# Mutating a minibinder against an Endozoicomonas high-potential iron-sulfur protein

The target was the high-potential iron-sulfur protein from Endozoicomonas.

Target sequence: MDRRKFMQLGMACSLIPLISLDSAAETAPTGEVEEDETQAKALNYVRKASDAKDNPKYKEGNTCNNCMFFEPTKNNGCTLFAGRRVEQGGWCAAWNPKPA

Starting binder: SAIAVAIAIKAIEKYLGYLKYKAADPKNSDDERRAIERMIKAFEKNLKAFKNSSSPKEALKTMKKDMEKTAKEGGLDNLWDPLETIIDAFLNNL

Predicted starting complex, target first:
């Protein structure tokens, strides 16, 4: 078994149609959500909830950490961003509390 | 865009669960509970139509219209406003 050798090479030869059958199935959400993305703008997402204080939908204490869409066990992913990571101290206009 | 539809379904299903949680709140008046239950029924109908639609964007537009009407008839702007934000975010991506 050449697992170490395979990893050390680090290069997939493009002529090997690895098909790599595909790591797509194991793809975790990648990249942190940026505030300037189209979806983030549509949801008024901010990485610091205090930056939303002038938004009429914002109420103090409401953050991603206590939002129904926040998945802390999945790398702080948010359902509204395809499971991509958000700041737990952030906020967006679709905020809703977790059900008890 | 099939991925975008799947994400929208998952988010909308989570919001439906939240509506059911709100309907069960013992502090609701009978009128509030019935209004939320009507909103839930309209939402379930529209979610089924969205899942089965060959035109997801049009189904989501219909959902927005039906849910707005039902929520506002029940005085449920507080439950409508976040749902509208969610639907609009997905309409922009479909």
């Amino acid at each position: 078994m050449d697992r170490r050798k395979f990893m050390q090479l680090g290069m997939a030869c493009s002529l090997i149609p690895l098909i790599s059958l595909d790591s797509a199935a194991e793809t975790a959400p990648t990249g942190e959500v940026e505030e300037d993305e189209t979806q983030a703008k549509a949801l008024n997402y901010v990485r610091k909830a205090s930056d939303a204080k002038d938004n009429p939908k914002y109420k103090e204490g409401n953050t991603c950490n206590n939002c129904m869409f926040f998945e802390p066990t999945k790398n702080n992913g948010c359902t509204l961003f395809a499971g991509r990571r958000v700041e737990q101290g952030g906020w967006c206009a679709a905020w809703n509390p977790k059900p008890a | 865009s099939a991925i975008a539809v799947a994400i929208a379904i998952k988010a909308i299903e989570k919001y439906l669960g939240y509506l059911k949680y709100k309907a069960a709140d013992p502090k609701n008046s009978d009128d509030e509970r019935r209004a939320i239950e009507r909103m839930i029924k309209a939402f379930e109908k529209n979610l089924k139509a969205f899942k089965n639609s060959s035109s997801p964007k049009e189904a989501l537009k219909t959902m927005k219209k039906d849910m707005e009407k039902t929520a506002k008839e029940g005085g449920l702007d507080n439950l409508w406003d976040p749902l509208e934000t969610i639907i609009d975010a997905f309409l922009n991506n479909l």

Every structure and outcome here came from computed predictions of the interface, and no affinity was measured.

## Round 1: Tyr21Glu/Ala89Gly

Tyr21Glu/Ala89Gly seemed to leave predicted affinity lower than that of the starting design, which remained the baseline. On binder helix 1, Tyr21 had rested against target Pro99 and Ala100, while glutamate kept only Pro99. On helix 4, Ala89 had packed against target Leu43, which glycine merely grazed. Binder Asn93 gained some packing with target Gln39. Both mutations removed nonpolar surface, and glycine also tends to destabilize helices, so either could have caused the decline.

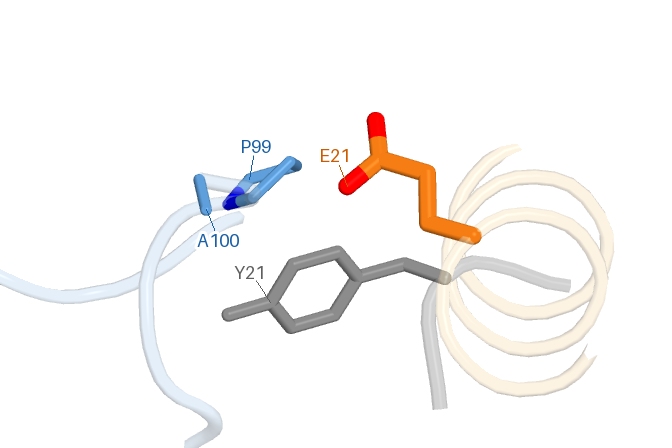
Tyr21Glu beside target Pro99 and Ala100, with the old side chain in gray, the new one in orange and target residues in blue. Dashes in these pictures mark polar contacts in a single prediction; the text goes by what most predictions agree on, which may be fewer bonds.

## Round 2: Lys10Thr/Lys14Gly

For the Lys10Thr/Lys14Gly variant, the predicted strength of binding shrank sharply, and the pair was dropped. Both helix 1 lysines had touched target Thr79. Binder Lys14 had also hydrogen-bonded to that threonine, lain against target Phe69 and formed a salt bridge with target Glu71. The variant could not be placed reliably on the target, so its contacts were unknown. Glycine has no side chain to replace those interactions, which made it the likelier culprit, though the pair did not separate the two effects.

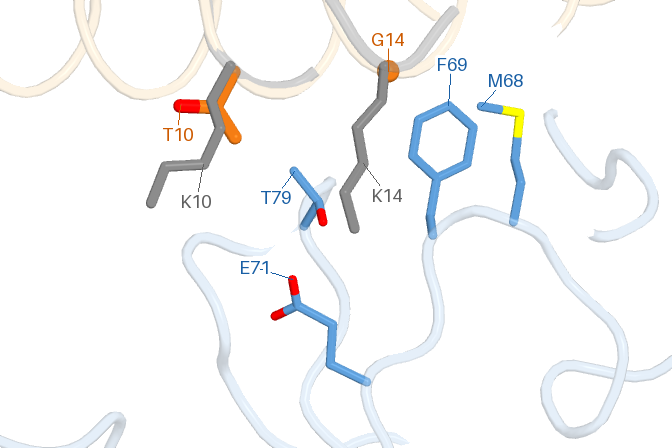
Lys10Thr/Lys14Gly laid onto the baseline pose, with target Met68, Phe69, Glu71 and Thr79.

## Round 3: Lys14Phe/Phe90Glu

In this binder, Lys14Phe/Phe90Glu greatly reduced predicted binding, and neither mutation was kept. No trustworthy model of the complex emerged. Chemically, phenylalanine could supply neither the salt bridge to target Glu71 nor the side-chain hydrogen bond to Thr79. Binder Phe90, on helix 4, had only brushed target Gln39 and Leu80, but exchanging its ring for a charge might have disturbed the binder's own packing.

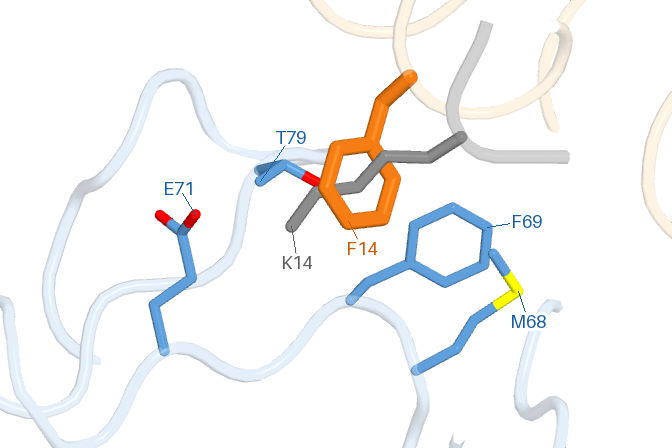
Lys14Phe with target Met68, Phe69, Glu71 and Thr79.

## Round 4: Tyr18Val/Thr85Ser

Tyr18Val/Thr85Ser appeared to lower the computed affinity, so the baseline stood. Binder Tyr18, on helix 1, had covered target Met68, Asn96 and Pro97, whereas valine met Pro99 instead. Binder Thr85, on helix 4, had hydrogen-bonded to target Lys57 and packed against Ala93 and Ala94; serine made only glancing contacts.

The binder also shifted. Its Ala11, Lys14 and Ile86 picked up target Phe69, Met68 and Asn96, respectively, while its Ile7, Tyr21 and Pro82 lost target Ala82, Pro99 and Asn96. The smaller side chains may have let it settle into a poorer fit.

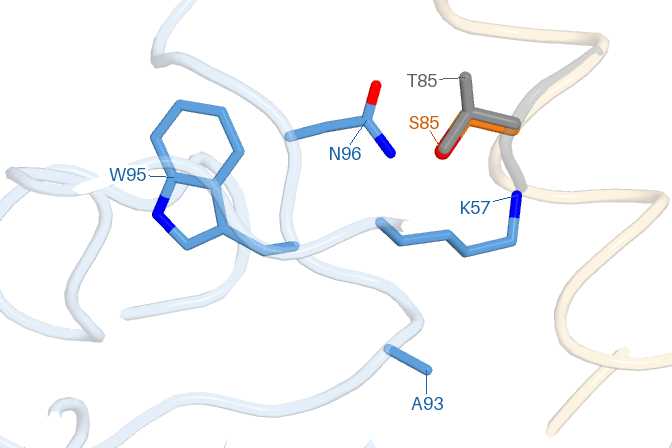
Thr85Ser with target Lys57, Ala93, Trp95 and Asn96, the old binder laid onto the new pose.

## Round 5: Lys14Met

For the Lys14Met variant, modelled binding weakened, and lysine stayed. Methionine preserved the packing against target Phe69 and Thr79 but gave up the Glu71 salt bridge and the Thr79 hydrogen bond. A new contact between binder Thr85 and target Leu43 did not make up the difference. Since methionine resembles lysine in being long and flexible, this single mutation suggested that the charged tip mattered in its own right.

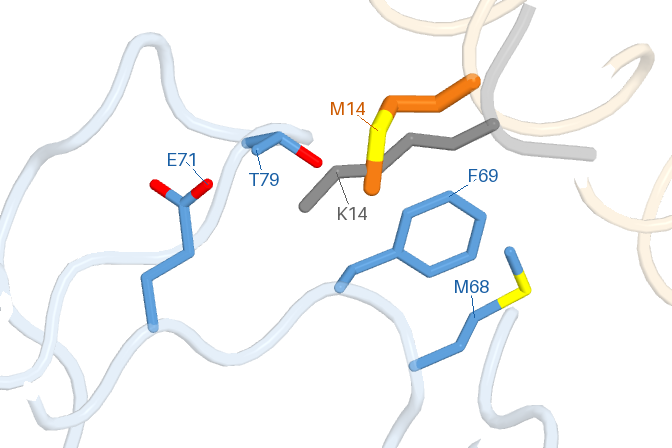
Lys14Met with target Met68, Phe69, Glu71 and Thr79.

## Round 6: Ala11Glu

Ala11Glu cut predicted binding severely and was discarded. This helix 1 alanine had sat just within reach of target Phe69, Thr79 and Leu80, and the variant had no dependable placement. Probably there was too little room for a larger, charged side chain beside that mostly nonpolar patch. A residue that makes little contact can still be tightly constrained.

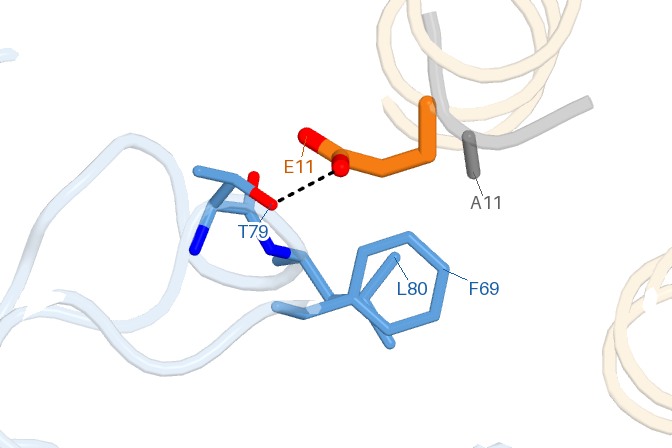
Ala11Glu with target Phe69, Thr79 and Leu80.

## Round 7: Tyr18Thr

Tyr18Thr seemed to leave expected affinity lower, and the baseline kept its tyrosine. Where the ring had spanned target Met68, Asn96 and Pro97, threonine only skimmed Met68. The simplest reading was that a short side chain could not reach across this surface.

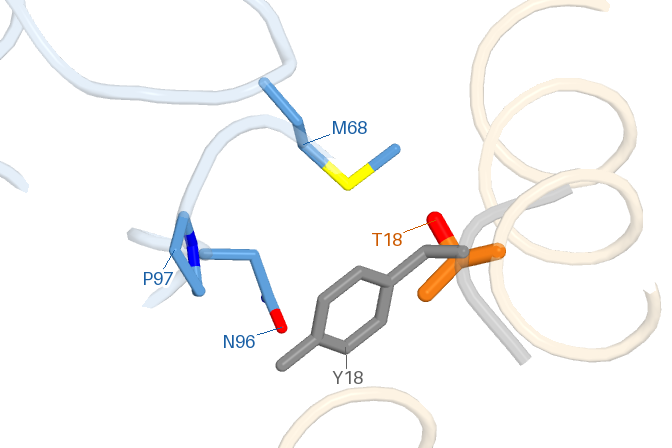
Tyr18Thr with target Met68, Asn96 and Pro97.

## Round 8: Tyr15Leu/Tyr21Val

For the Tyr15Leu/Tyr21Val variant, computed binding strength fell steeply, and the pair was set aside. On binder helix 1, Tyr15 had lightly touched target Met68, Phe69 and Asn96, and Tyr21 had lain against Pro99 and Ala100. The new complex was too uncertain to read. Removing two aromatic rings may have stripped too much surface from the helix, but neither mutation could be blamed alone.

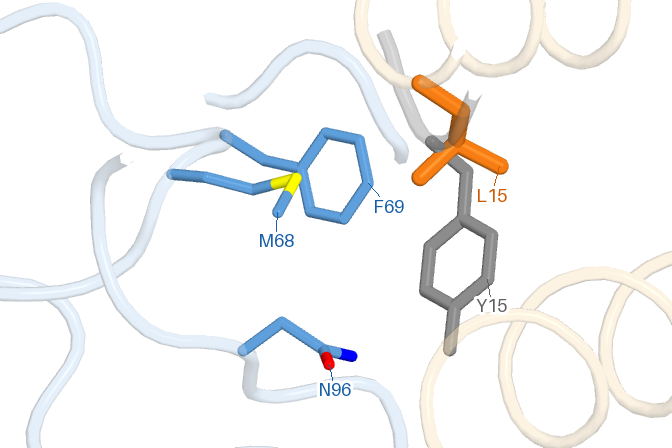
Tyr15Leu with target Met68, Phe69 and Asn96.

## Round 9: Thr85Glu/Ala89Trp

In this binder, Thr85Glu/Ala89Trp reduced modelled binding by a wide margin and was rejected. Both helix 4 residues had fitted closely, Thr85 against target Lys57, Ala93 and Ala94, and Ala89 against target Leu43. The variant gave no reliable bound arrangement. Glutamate might in principle have paired with Lys57, but it lacks threonine's compact shape, and tryptophan may have overfilled a space suited to a methyl group.

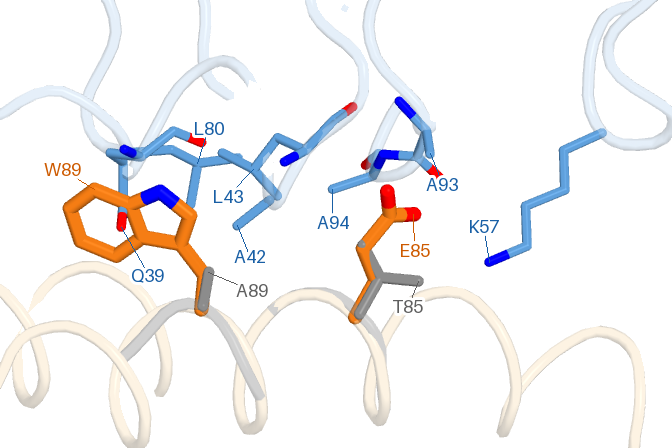
Thr85Glu/Ala89Trp laid onto the baseline pose, with target Gln39, Ala42, Leu43, Lys57, Leu80, Ala93 and Ala94.

## Round 10: Lys14Asn

Lys14Asn appeared to leave predicted affinity far lower, so it was not adopted. The binder's position on the target became uncertain. Asparagine can form hydrogen bonds, but it is short and neutral. It probably sacrificed both the packing along target Phe69 and the salt bridge to Glu71, which would explain why it fared worse than methionine.

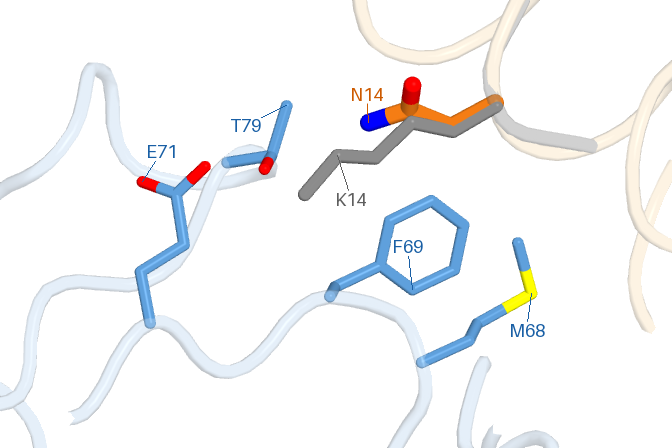
Lys14Asn laid onto the baseline pose, with target Met68, Phe69, Glu71 and Thr79.

## Round 11: Lys14Trp/Tyr15Leu

For the Lys14Trp/Tyr15Leu variant, expected binding strength dropped heavily, leaving the baseline unchanged. No new contacts could be assigned with confidence. Tryptophan put a rigid, uncharged ring system where lysine had reached past target Phe69 to Glu71, and leucine removed the neighboring binder ring. Tyr15Leu had now appeared in two large losses, each time with a partner that could have accounted for the result.

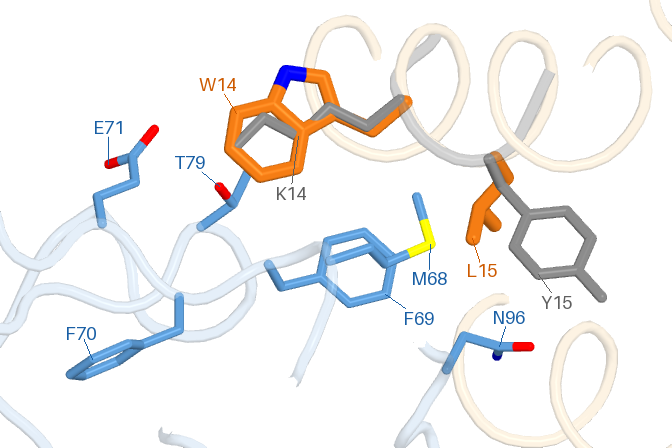
Lys14Trp/Tyr15Leu laid onto the baseline pose, with target Met68, Phe69, Phe70, Glu71, Thr79 and Asn96.

## Round 12: Lys14Glu

Lys14Glu strongly reduced computed binding and was dropped. The prediction did not settle on a convincing complex. The mutation shortened the side chain that had lain along target Phe69 and Thr79 and reversed its charge, so attraction to target Glu71 presumably gave way to repulsion.

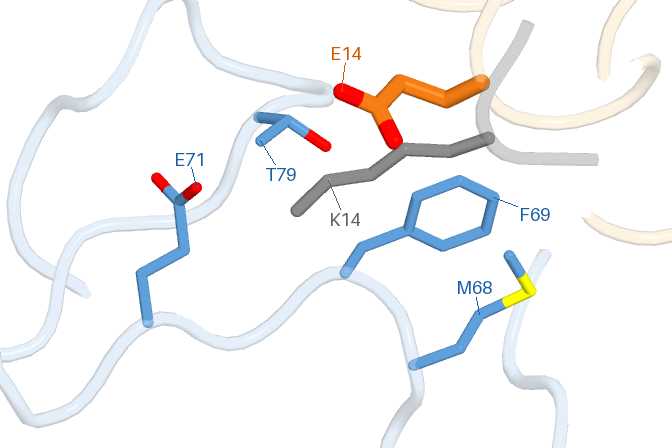
Lys14Glu with target Met68, Phe69, Glu71 and Thr79.

## Round 13: Asp81Gln

Asp81Gln seemed to leave predicted affinity about where it was, and the baseline retained aspartate. Binder Asp81, on helix 4, had made marginal contact with target Lys57, and glutamine made no consistent contact at all. Those opposite charges apparently contributed little despite their proximity.

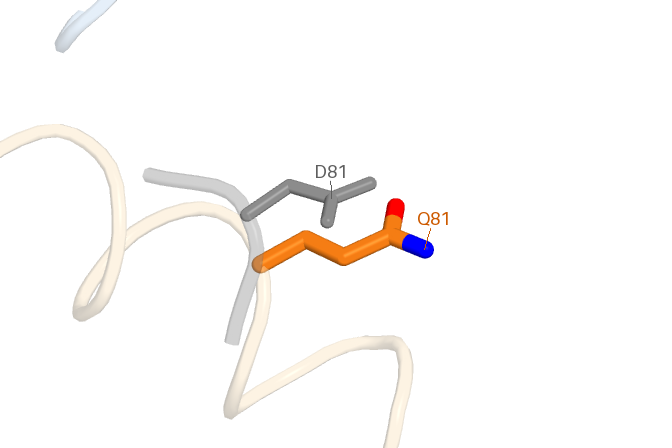
Asp81Gln, with no target residue close enough to be drawn.

## Round 14: Tyr18Ile

For the Tyr18Ile variant, the modelled strength of binding shrank, so tyrosine stayed. Isoleucine held on to target Met68 and reached Pro99, but lost Asn96 and Pro97. Binder Lys14 and Tyr15 gained packing against target Met68, while binder Ile86 lost target Ala94. Taken with the threonine result, this suggested that the site favored a long, flat ring over a short branched side chain, even a hydrophobic one.

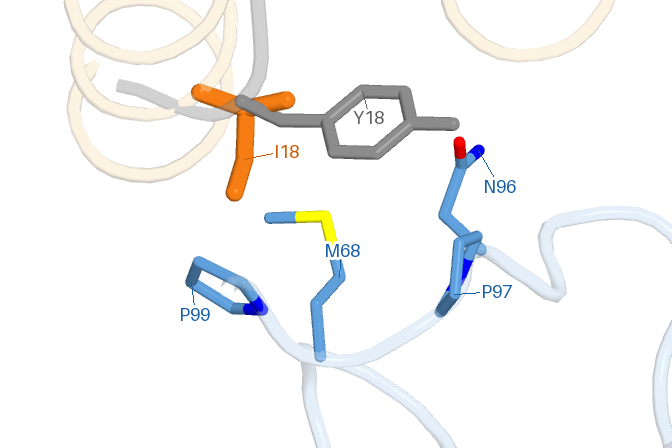
Tyr18Ile with target Met68, Asn96, Pro97 and Pro99.

## Round 15: Tyr18Glu/Asp81Leu

In this binder, Tyr18Glu/Asp81Leu sharply reduced expected binding and was not carried forward. The variant lacked a credible bound structure. Glutamate put a charge where the ring had met target Met68, Asn96 and Pro97, a plausible mismatch with methionine and proline. Binder position 81 had tolerated glutamine, which pointed toward position 18 without clearing the leucine.

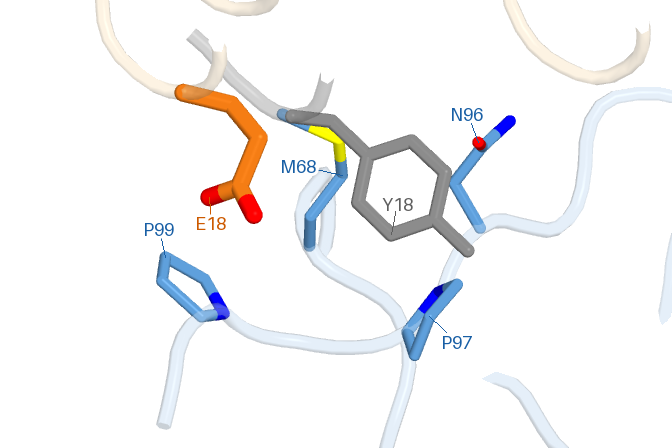
Tyr18Glu with target Met68, Asn96, Pro97 and Pro99.

## Round 16: Ala4Leu/Ile7Thr

Ala4Leu/Ile7Thr seemed to leave predicted affinity much higher, and this variant became the baseline. Near the start of binder helix 1, Ala4 had made no consistent target contact, whereas leucine just reached target Gln39. Binder Ile7 had packed against target Ala82, and threonine met both Leu80 and Ala82. Elsewhere, binder Ile86 lost target Ala94.

The smaller threonine may have seated the helix better against this target loop, and leucine may have added useful bulk at the edge. These modest contact changes did not fully explain so large a gain, and neither mutation was tested alone.

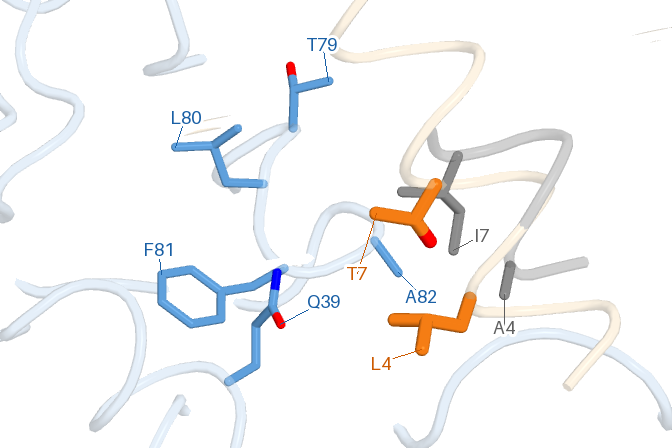
Ala4Leu/Ile7Thr with target Gln39, Thr79, Leu80, Phe81 and Ala82.

## Round 17: Phe43Leu

For the Phe43Leu variant, the predicted strength of binding grew beyond that of the new baseline, and the mutation was kept. Binder position 43 lay on helix 2, where neither side chain made a lasting contact with the target. Binder Tyr18, however, gained packing against target Pro99. The effect was presumably indirect, perhaps through repacking within the binder, but the contacts did not establish a cause.

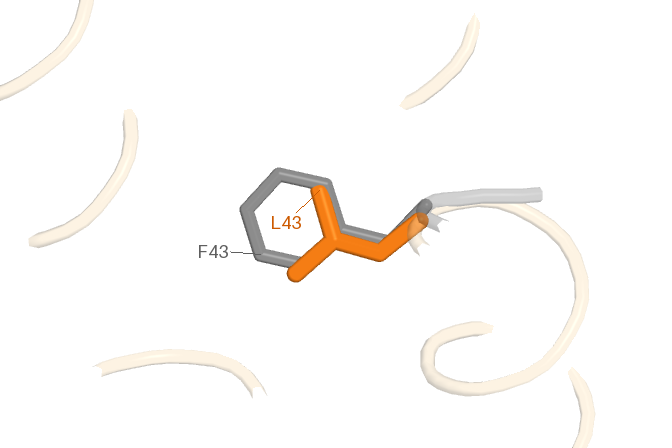
Binder Phe43Leu, with no target residue close enough to be drawn.

## The best design and what this target wants

The best design carried Ala4Leu/Ile7Thr/Phe43Leu. It had a confidently modelled interface and was predicted to bind far better than the start.

Final binder: SAILVATAIKAIEKYLGYLKYKAADPKNSDDERRAIERMIKALEKNLKAFKNSSSPKEALKTMKKDMEKTAKEGGLDNLWDPLETIIDAFLNNL

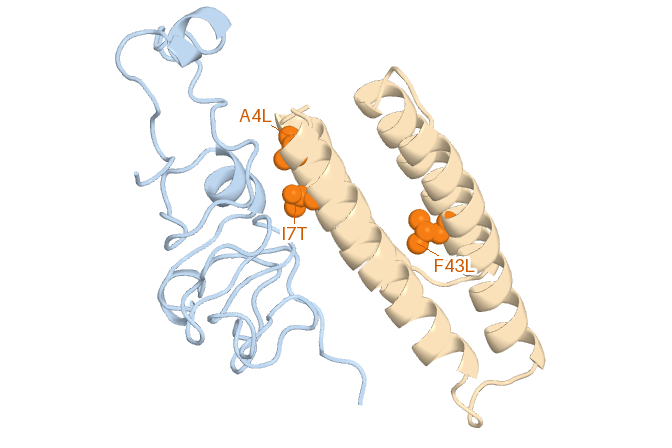
The whole final complex, with the target in pale blue, the binder in pale orange and the side chains that differ from the start as orange spheres.

The predictions favored an interface carried by binder helices 1 and 4. On helix 1, the clearest preference was for a long, positively charged side chain at position 14, where lysine packed against target Phe69, hydrogen-bonded to Thr79 and paired with Glu71. Position 18 favored tyrosine, which in the final model covered target Met68, Asn96 and Pro99. Binder Tyr21 lay against target Pro99 and Ala100 and hydrogen-bonded to the latter's backbone. At the other end of the helix, binder Ile3 met target Glu26 and Thr27, and binder Thr7 met Leu80 and Ala82. Thr7 was favored together with Leu4, as was leucine at binder position 43, away from the interface.

On helix 4, the favored design kept compact residues at positions 85 and 89, with threonine engaging target Lys57, Ala93 and Ala94 and alanine facing target Leu43. Support for these two, as for binder Tyr15 and Tyr21, came only from paired mutations. Binder Pro82, Ile86 and Asn93 contacted target Asn96, Phe69 and Gln39, respectively, but were never varied.

The predictions argued most directly against neutralizing or reversing the charge of binder Lys14, trading Tyr18 for a short branched residue, or putting glutamate in place of the small Ala11. Less directly, they discouraged removing the rings at binder positions 15 and 21, and either trimming or enlarging the side chains at 85 and 89.